# A nanobody at the surface of a DUF3168 protein

The target is a DUF3168 domain-containing protein from Streptomycetaceae, and the binder is a nanobody of 121 residues. The structures and effects described here come from a predictive model and may not match real binding.

Target sequence: MRIDPVAVVFAFLSARKDLAGHVTGDLVGREPSETTIYLEHAGGHRVVRDRMDRADITYQVYAEDRSVAAELAYRVREALLEELPGRAVGEALVLDAAEAISPRYFPDTTSREHTYQGEVTVFITDS

Starting nanobody: QVQLVESGGGSVQAGGSLRLSCAASGVTLSISHLGWFRQAPGKQREFVAAIKSKDGKSYYADSVKGRFTITRDNAKNTMYLQMDSLKPEDTAVYYCNAQDIKESPYDGSYWGQGTQVTVSS

Backbone model:
Amino acid sequence: MRIDPVAVVFAFLSARKDLAGHVTGDLVGREPSETTIYLEHAGGHRVVRDRMDRADITYQVYAEDRSVAAELAYRVREALLEELPGRAVGEALVLDAAEAISPRYFPDTTSREHTYQGEVTVFITDS
Amino acid sequence: QVQLVESGGGSVQAGGSLRLSCAASGVTLSISHLGWFRQAPGKQREFVAAIKSKDGKSYYADSVKGRFTITRDNAKNTMYLQMDSLKPEDTAVYYCNAQDIKESPYDGSYWGQGTQVTVSS
Repeated sequence: MRIDPVAVVFAFLSARKDLAGHVTGDLVGREPSETTIYLEHAGGHRVVRDRMDRADITYQVYAEDRSVAAELAYRVREALLEELPGRAVGEALVLDAAEAISPRYFPDTTSREHTYQGEVTVFITDS
Repeated sequence: QVQLVESGGGSVQAGGSLRLSCAASGVTLSISHLGWFRQAPGKQREFVAAIKSKDGKSYYADSVKGRFTITRDNAKNTMYLQMDSLKPEDTAVYYCNAQDIKESPYDGSYWGQGTQVTVSS
């Protein structure tokens, strides 16, 4: 059975209290005033070599205050790059993480929200 | 409580070899793996190699495949990293790591103090 890398990252970030209330994989029902860390699978092919999966995960942080969005994006970055490697999360062992895209500002021209977006590559096997 | 102590670091010329050791105490059946990570100055810590407790399978970063070999001596609770054909790019502090799957991801993560490896051209 394949490991869902978005679910792995979701569970990991949800274990960190300063992030837990903000993390979602689904924007349905979200209000623009809700500070949000949105995770999605950006692609990356699942190469089942030596039973290790590679996945690219984007994180998008929305907030009404730009400095809040930026700060949270860098906290997510720190958690994924410096804390996640070498840990088991549920049925997954996360062997490595590498930065694909550093957090950068991505304005939403249709709302008053500020968005920072980054991307990490994670390397996962069964635990 | 798991405790990890690295040894075997040092200075070596390019093309040389070193063997790192990680002595583990307090290891239980709930430990998912033993692994090696490294961090060069100004760089992010990166994965080097790991050996899974469940099935003994080894995993390597692409940059070290074919040059490094991870092994485990269960009788001594010691993990080894044999590093051959060393390059200046391998210069870093090497850390051993373990995770206890009965703990939360944050509380069950264990790391050694690090051992310096320096490879001269």

Residues are numbered sequentially along each chain, without antibody numbering conventions.

In the starting design, the nanobody's CDR3 loop lies across the target's helical residues Phe12, Ala15 and Glu83 and the strand from Gly86 to Val89. CDR2 reaches toward target Asp50, Leu95 and Asp126. His33 of CDR1 meets target Gly86 and Leu93, while framework Phe37 and Phe47 rest against target Pro85 and Leu95, respectively.

Every mutation is in the nanobody. Each mutant is built on, and compared with, the best design so far, called the template.

## Positions outside the main contacts

The first mutant changes Ser58 to Thr in CDR2 and Ile101 to Pro in CDR3. Ser58 has no lasting target contact, and Ile101 only grazes target Ala88. The binder is predicted to bind more loosely. The model cannot place it reliably, so its contacts offer no explanation.

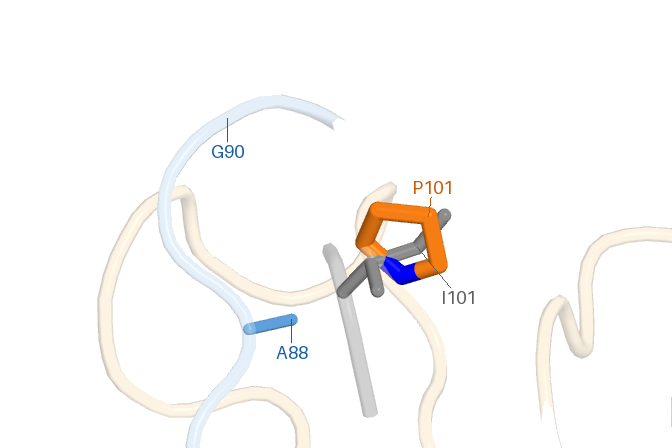
Ile101 to Pro near target Ala88 and Gly90, with the old side chain gray, the new one orange and target residues blue. Throughout, dashed lines are the polar contacts of just the one model drawn; the text counts only contacts that most of the models share.

Next, Ser58 to Thr is paired with Leu34 to Thr in CDR1. Neither original residue steadily touches the target. The predicted verdict is destabilizing for binding, and the docking is uncertain. Position 34 usually points into a nanobody's core, where a smaller, polar side chain could weaken support for the loop.

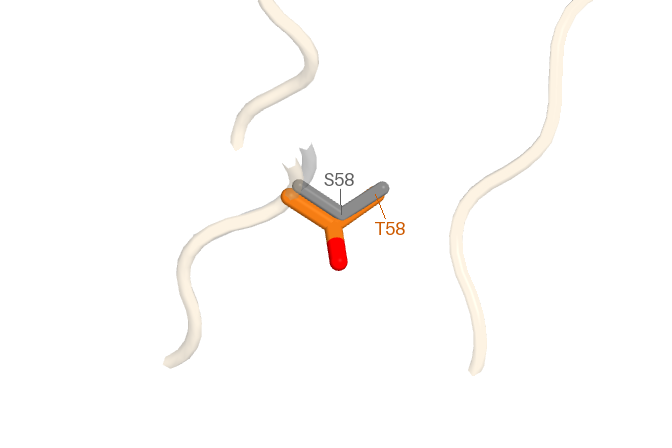
Ser58 to Thr, with no target residue close enough to draw.

Another mutant combines Ser58 to Thr with Glu103 to Tyr, at a CDR3 position that also lacks steady contact. Predicted affinity moves downward. No dependable pose emerges, and the cause is unclear.

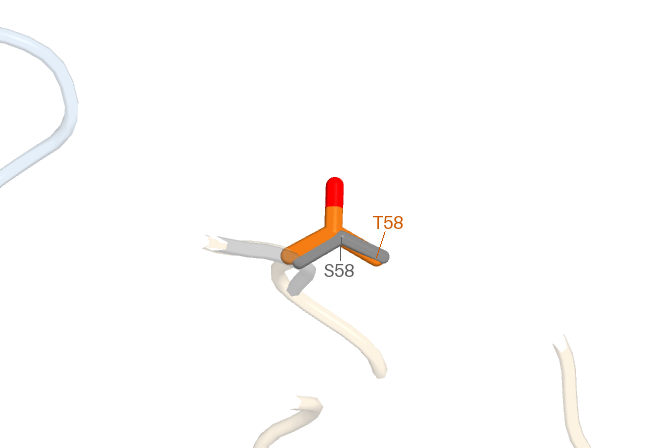
Ser58 to Thr, overlaid on the template's pose, with no target residue near enough to show.

## The contact residues of CDR2 and CDR3

Tyr59 to Met and Tyr106 to Ile replace two aromatic residues. Tyr59 rests against target Leu95 and hydrogen-bonds to Thr125. Tyr106 covers target Phe12, Ala15 and Arg16 and hydrogen-bonds to Glu83. The expected effect on binding is a reduction, with no trustworthy pose. Both replacements lack the ring and hydroxyl, and either loss could matter.

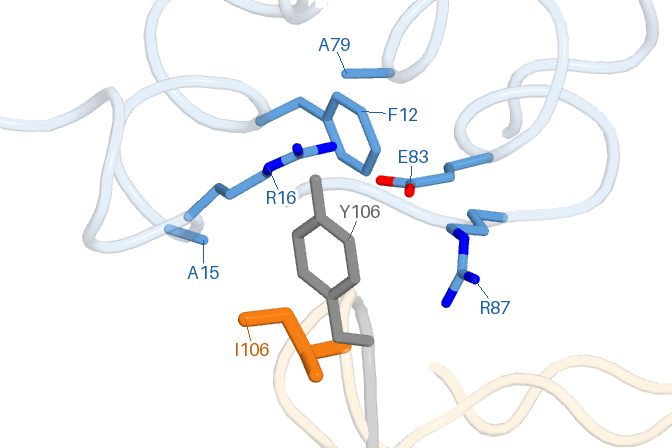
Tyr106 to Ile, overlaid on the template's pose, near target Phe12, Ala15, Arg16 and Glu83.

Lys52 to Tyr comes with Ile101 to Leu. Lys52, in CDR2, touches target Leu93 and engages Asp126 through a salt bridge and a backbone hydrogen bond, while Ile101 brushes Ala88. The model predicts looser binding and leaves the placement unresolved. Tyrosine cannot form the salt bridge, which may contribute.

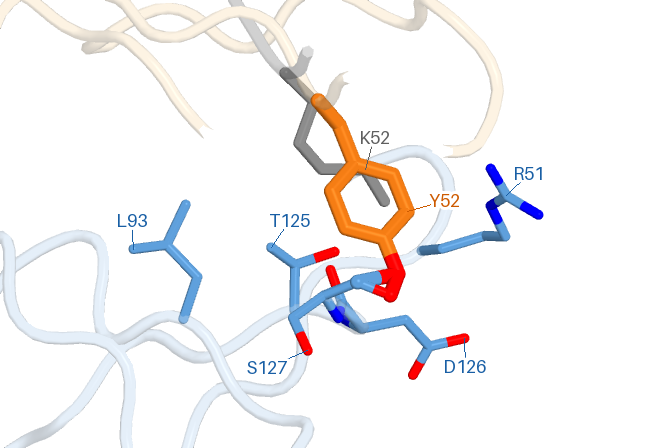
Lys52 to Tyr near target Leu93, Thr125 and Asp126.

Asp55 to Ser alters a CDR2 residue with no steady contact, and Ser109 to Pro alters a CDR3 residue lying against target Arg87. The pair is predicted to destabilize binding, and the pose is doubtful. Proline restricts the backbone and removes its amide hydrogen, which may suit this part of the loop poorly.

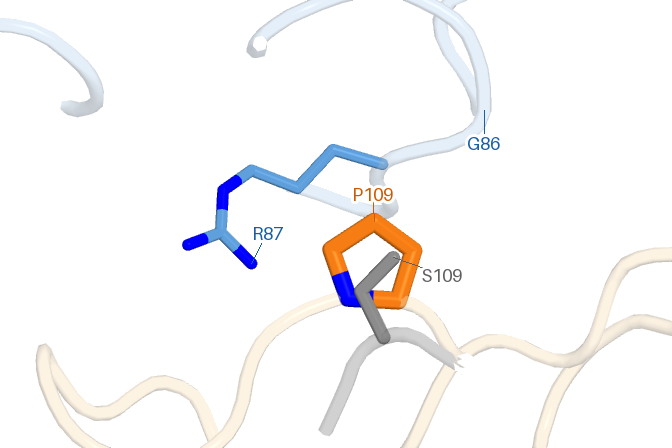
Ser109 to Pro beside target Gly86 and Arg87.

Tyr59 to Asn and Ser109 to Asn put amides at positions that touch target Leu95 and Thr125, and Arg87, respectively. Predicted affinity moves sharply upward, and this mutant becomes the template.

Asn59 gives up Thr125 but stays against Leu95 and hydrogen-bonds to the backbone of target Asp50. Asn109 keeps the Arg87 contact and adds a hydrogen bond to the Gly86 backbone. Elsewhere, the binder's Asn97 loses its own bond to Gly86, Lys52 leaves Leu93, and Lys57 no longer rests on Asp50. Short amides seem well matched to these exposed backbone groups, although the gain cannot be divided between them.

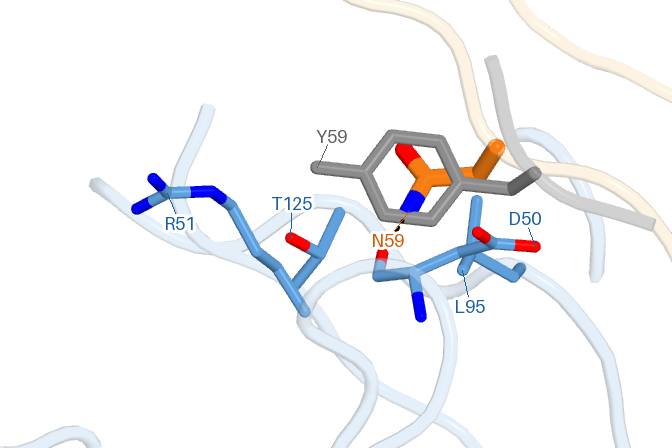
Tyr59 to Asn among target Asp50, Arg51, Leu95 and Thr125.

## Around target Asp50 and Gly86

Asn59 to Tyr, together with Ser58 to Thr, replaces the residue bonded to target Asp50 and its noncontacting neighbor. Against the new template, the predicted effect is a large reduction in binding. Tyr59 regains Thr125 but loses the Asp50 bond, and Thr58 makes no steady contact. The pose shifts, and binder Phe47 loses a backbone hydrogen bond to target Asp96. The bulky ring may keep the nanobody from seating in the same way.

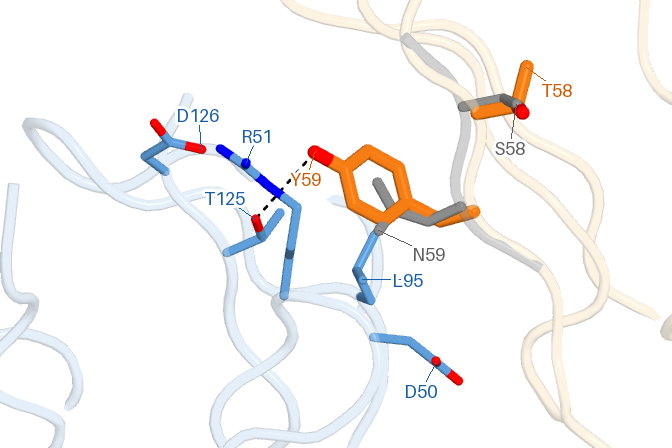
Asn59 to Tyr and Ser58 to Thr near target Asp50, Leu95 and Thr125.

Asn109 to Ser, also with Ser58 to Thr, shortens the residue that contacts target Gly86 and Arg87. The binder is predicted to bind far more loosely, with no reliable docking. Serine made no bond to Gly86 in the starting design and may be too short, though Thr58 could share responsibility.

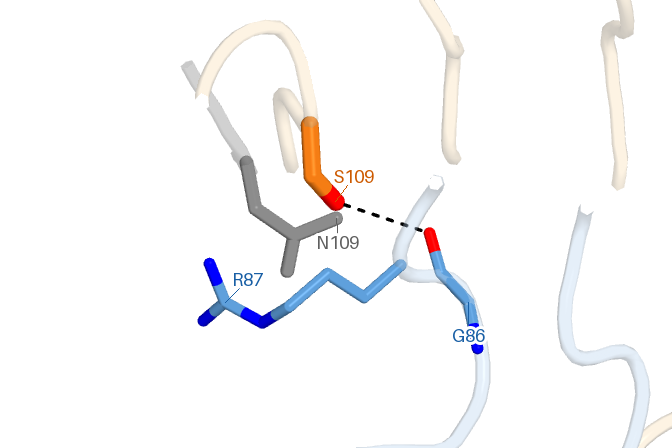
Asn109 to Ser beside target Gly86 and Arg87.

Tyr106 to Glu and Asn109 to Trp change CDR3's contacts with both the helices and the Gly86 strand. The computed verdict is strongly destabilizing, and no convincing pose is found. Glutamate would put a negative charge near target Glu83, while tryptophan may crowd the strand.

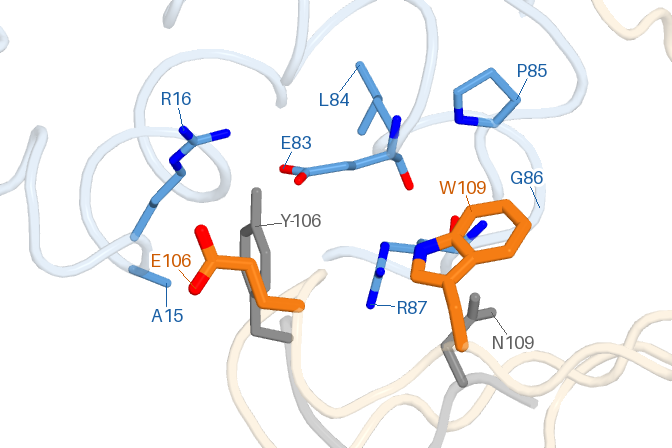
Tyr106 to Glu and Asn109 to Trp, overlaid on the template's pose, near target Arg16, Glu83, Gly86 and Arg87.

## Charged and polar residues facing the strands

Lys57 to Arg is combined with Asn97 to Asp. Lys57, in CDR2, sits near the like-charged target Arg51, and Asn97, in CDR3, now only skims Gly86. Predicted affinity falls steeply, and the placement is uncertain. Arginine preserves the possible repulsion, and aspartate may be poorly accommodated near backbone carbonyls.

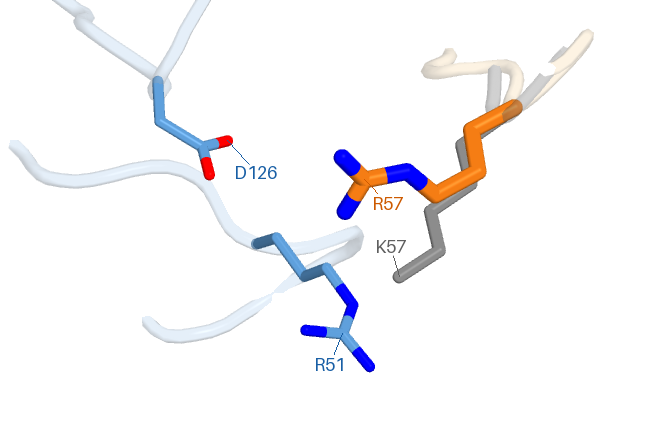
Lys57 to Arg, overlaid on the template's pose, near target Arg51 and Asp126.

Lys52 to His and Asn109 to His replace the partners of target Asp126 and Gly86. The expected effect is a reduction in binding. Both histidines keep the backbone hydrogen bonds, but the Asp126 salt bridge disappears, and binder Tyr106 trades its bond to target Glu83 for one to the Phe12 backbone. Histidine, usually uncharged, appears to preserve the hydrogen bonding without replacing lysine's electrostatic pull.

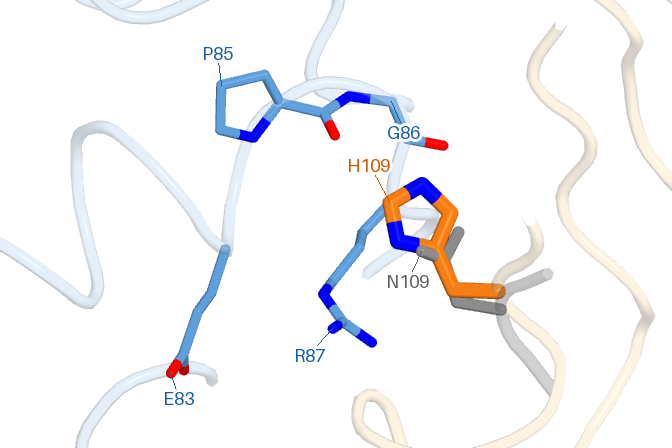
Asn109 to His near target Glu83, Pro85, Gly86 and Arg87.

Ser32 to Gly changes a CDR1 residue that grazes target Ala88, while Asn59 to Ser changes the partner of Asp50 and Leu95. The binder is predicted to hold the target much more loosely. Gly32 has no steady contact, and Ser59 only brushes Leu95, without the Asp50 bond. Smallness alone seems insufficient at position 59, although glycine may also loosen CDR1.

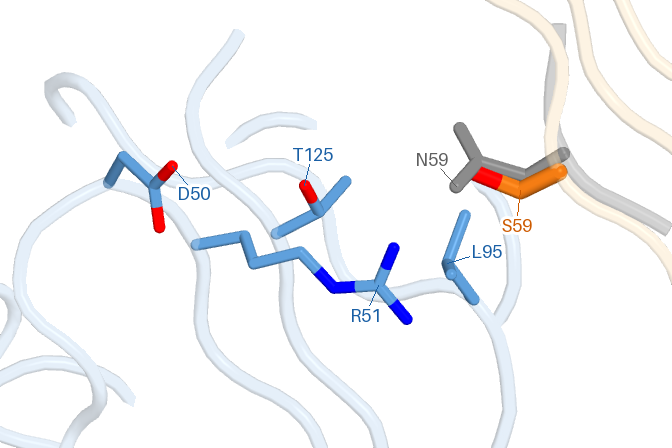
Asn59 to Ser near target Asp50, Leu95 and Thr125.

Ala50 to Thr, at a CDR2 position lightly touching target Leu95, accompanies Asn59 to Tyr, at the position bonded to target Asp50. The predicted verdict is strongly destabilizing, and the pose is unresolved. Both side chains grow near Leu95, so crowding is plausible, as is loss of the Asp50 bond.

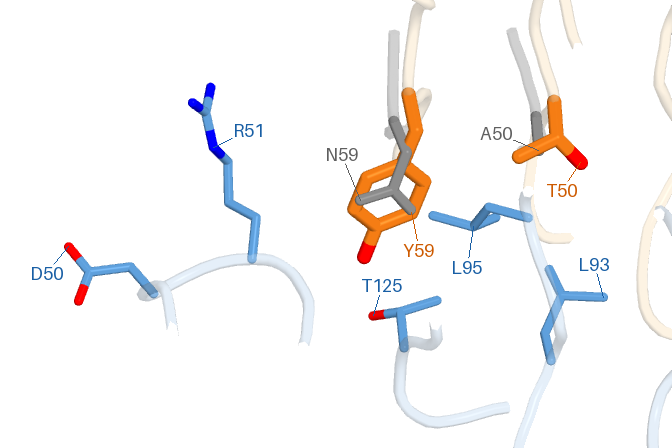
Asn59 to Tyr and Ala50 to Thr near target Asp50, Leu93 and Leu95.

Lys52 to Ile and Asn109 to Gly remove the polar side chains facing target Asp126 and Gly86. Computed affinity moves far downward, without a dependable pose. Neither replacement offers a side-chain charge or hydrogen bond, which probably weakens both attachments.

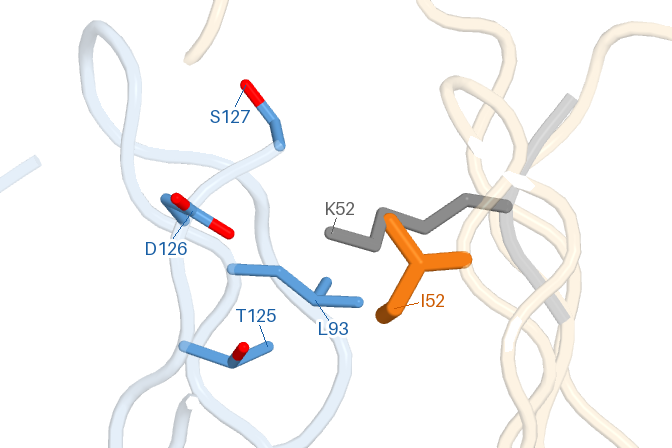
Lys52 to Ile near target Leu93, Asp126 and Ser127.

## CDR3 beside target Ala88

Ser58 to Thr and Ile101 to Pro are now made in the template carrying Asn59 and Asn109, where neither original residue has a steady contact. The predicted effect on binding is an improvement, and this mutant becomes the template. Pro101 settles against target Ala88, Thr58 still makes no lasting contact, and framework Gln44 gains a hydrogen bond to the backbone of target Ala97.

Proline may stiffen CDR3 in a useful shape, but its contribution is not isolated. The same pair lowered predicted binding in the starting design, so its value apparently depends on the two asparagines being present.

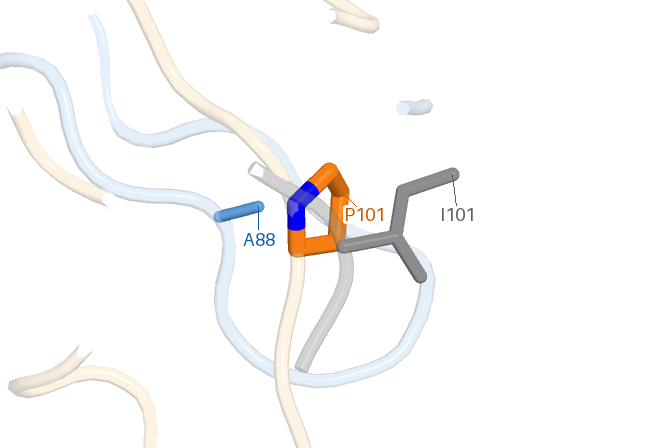
Ile101 to Pro beside target Ala88.

## What the target asks of a binder

The best design carries Ser58 to Thr, Tyr59 to Asn, Ile101 to Pro and Ser109 to Asn. It is predicted to bind far better than the starting nanobody, although its modelled interface is only moderately certain.

Final nanobody: QVQLVESGGGSVQAGGSLRLSCAASGVTLSISHLGWFRQAPGKQREFVAAIKSKDGKTNYADSVKGRFTITRDNAKNTMYLQMDSLKPEDTAVYYCNAQDPKESPYDGNYWGQGTQVTVSS

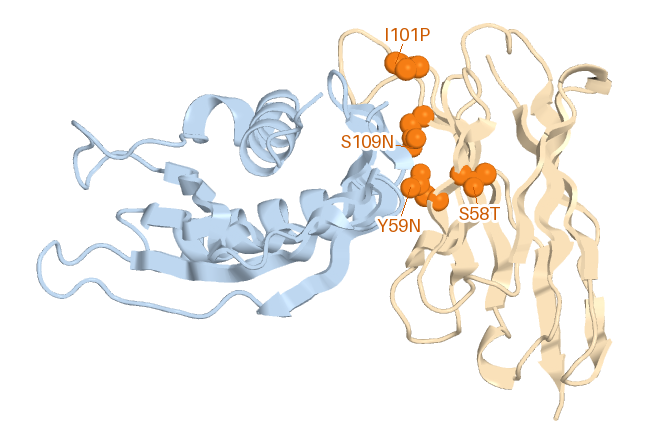
The whole final complex, with the target pale blue, the binder pale orange and side chains that differ from the start as orange spheres.

The predictions favor a binder that hydrogen-bonds to exposed target backbone. Asparagine suits binder positions 59 and 109, reaching target Asp50 and Gly86. They also favor a positive lysine at 52 opposite target Asp126, and a tyrosine at 106 that covers the helical patch and bonds to Glu83. With these present, Pro101 beside target Ala88 is favored in combination with Thr58. Binder Phe37, Phe47 and Pro105 supply nonpolar contact, and Gln44 and Arg45 add backbone bonds, though none of these was varied.

The predictions argue against uncharged residues at 52, loss of the ring at 106, and replacing either asparagine with something much smaller or bulkier. Because every mutant carries two mutations, these preferences are inferences from pairs, and a pair's effect can reverse when the template changes.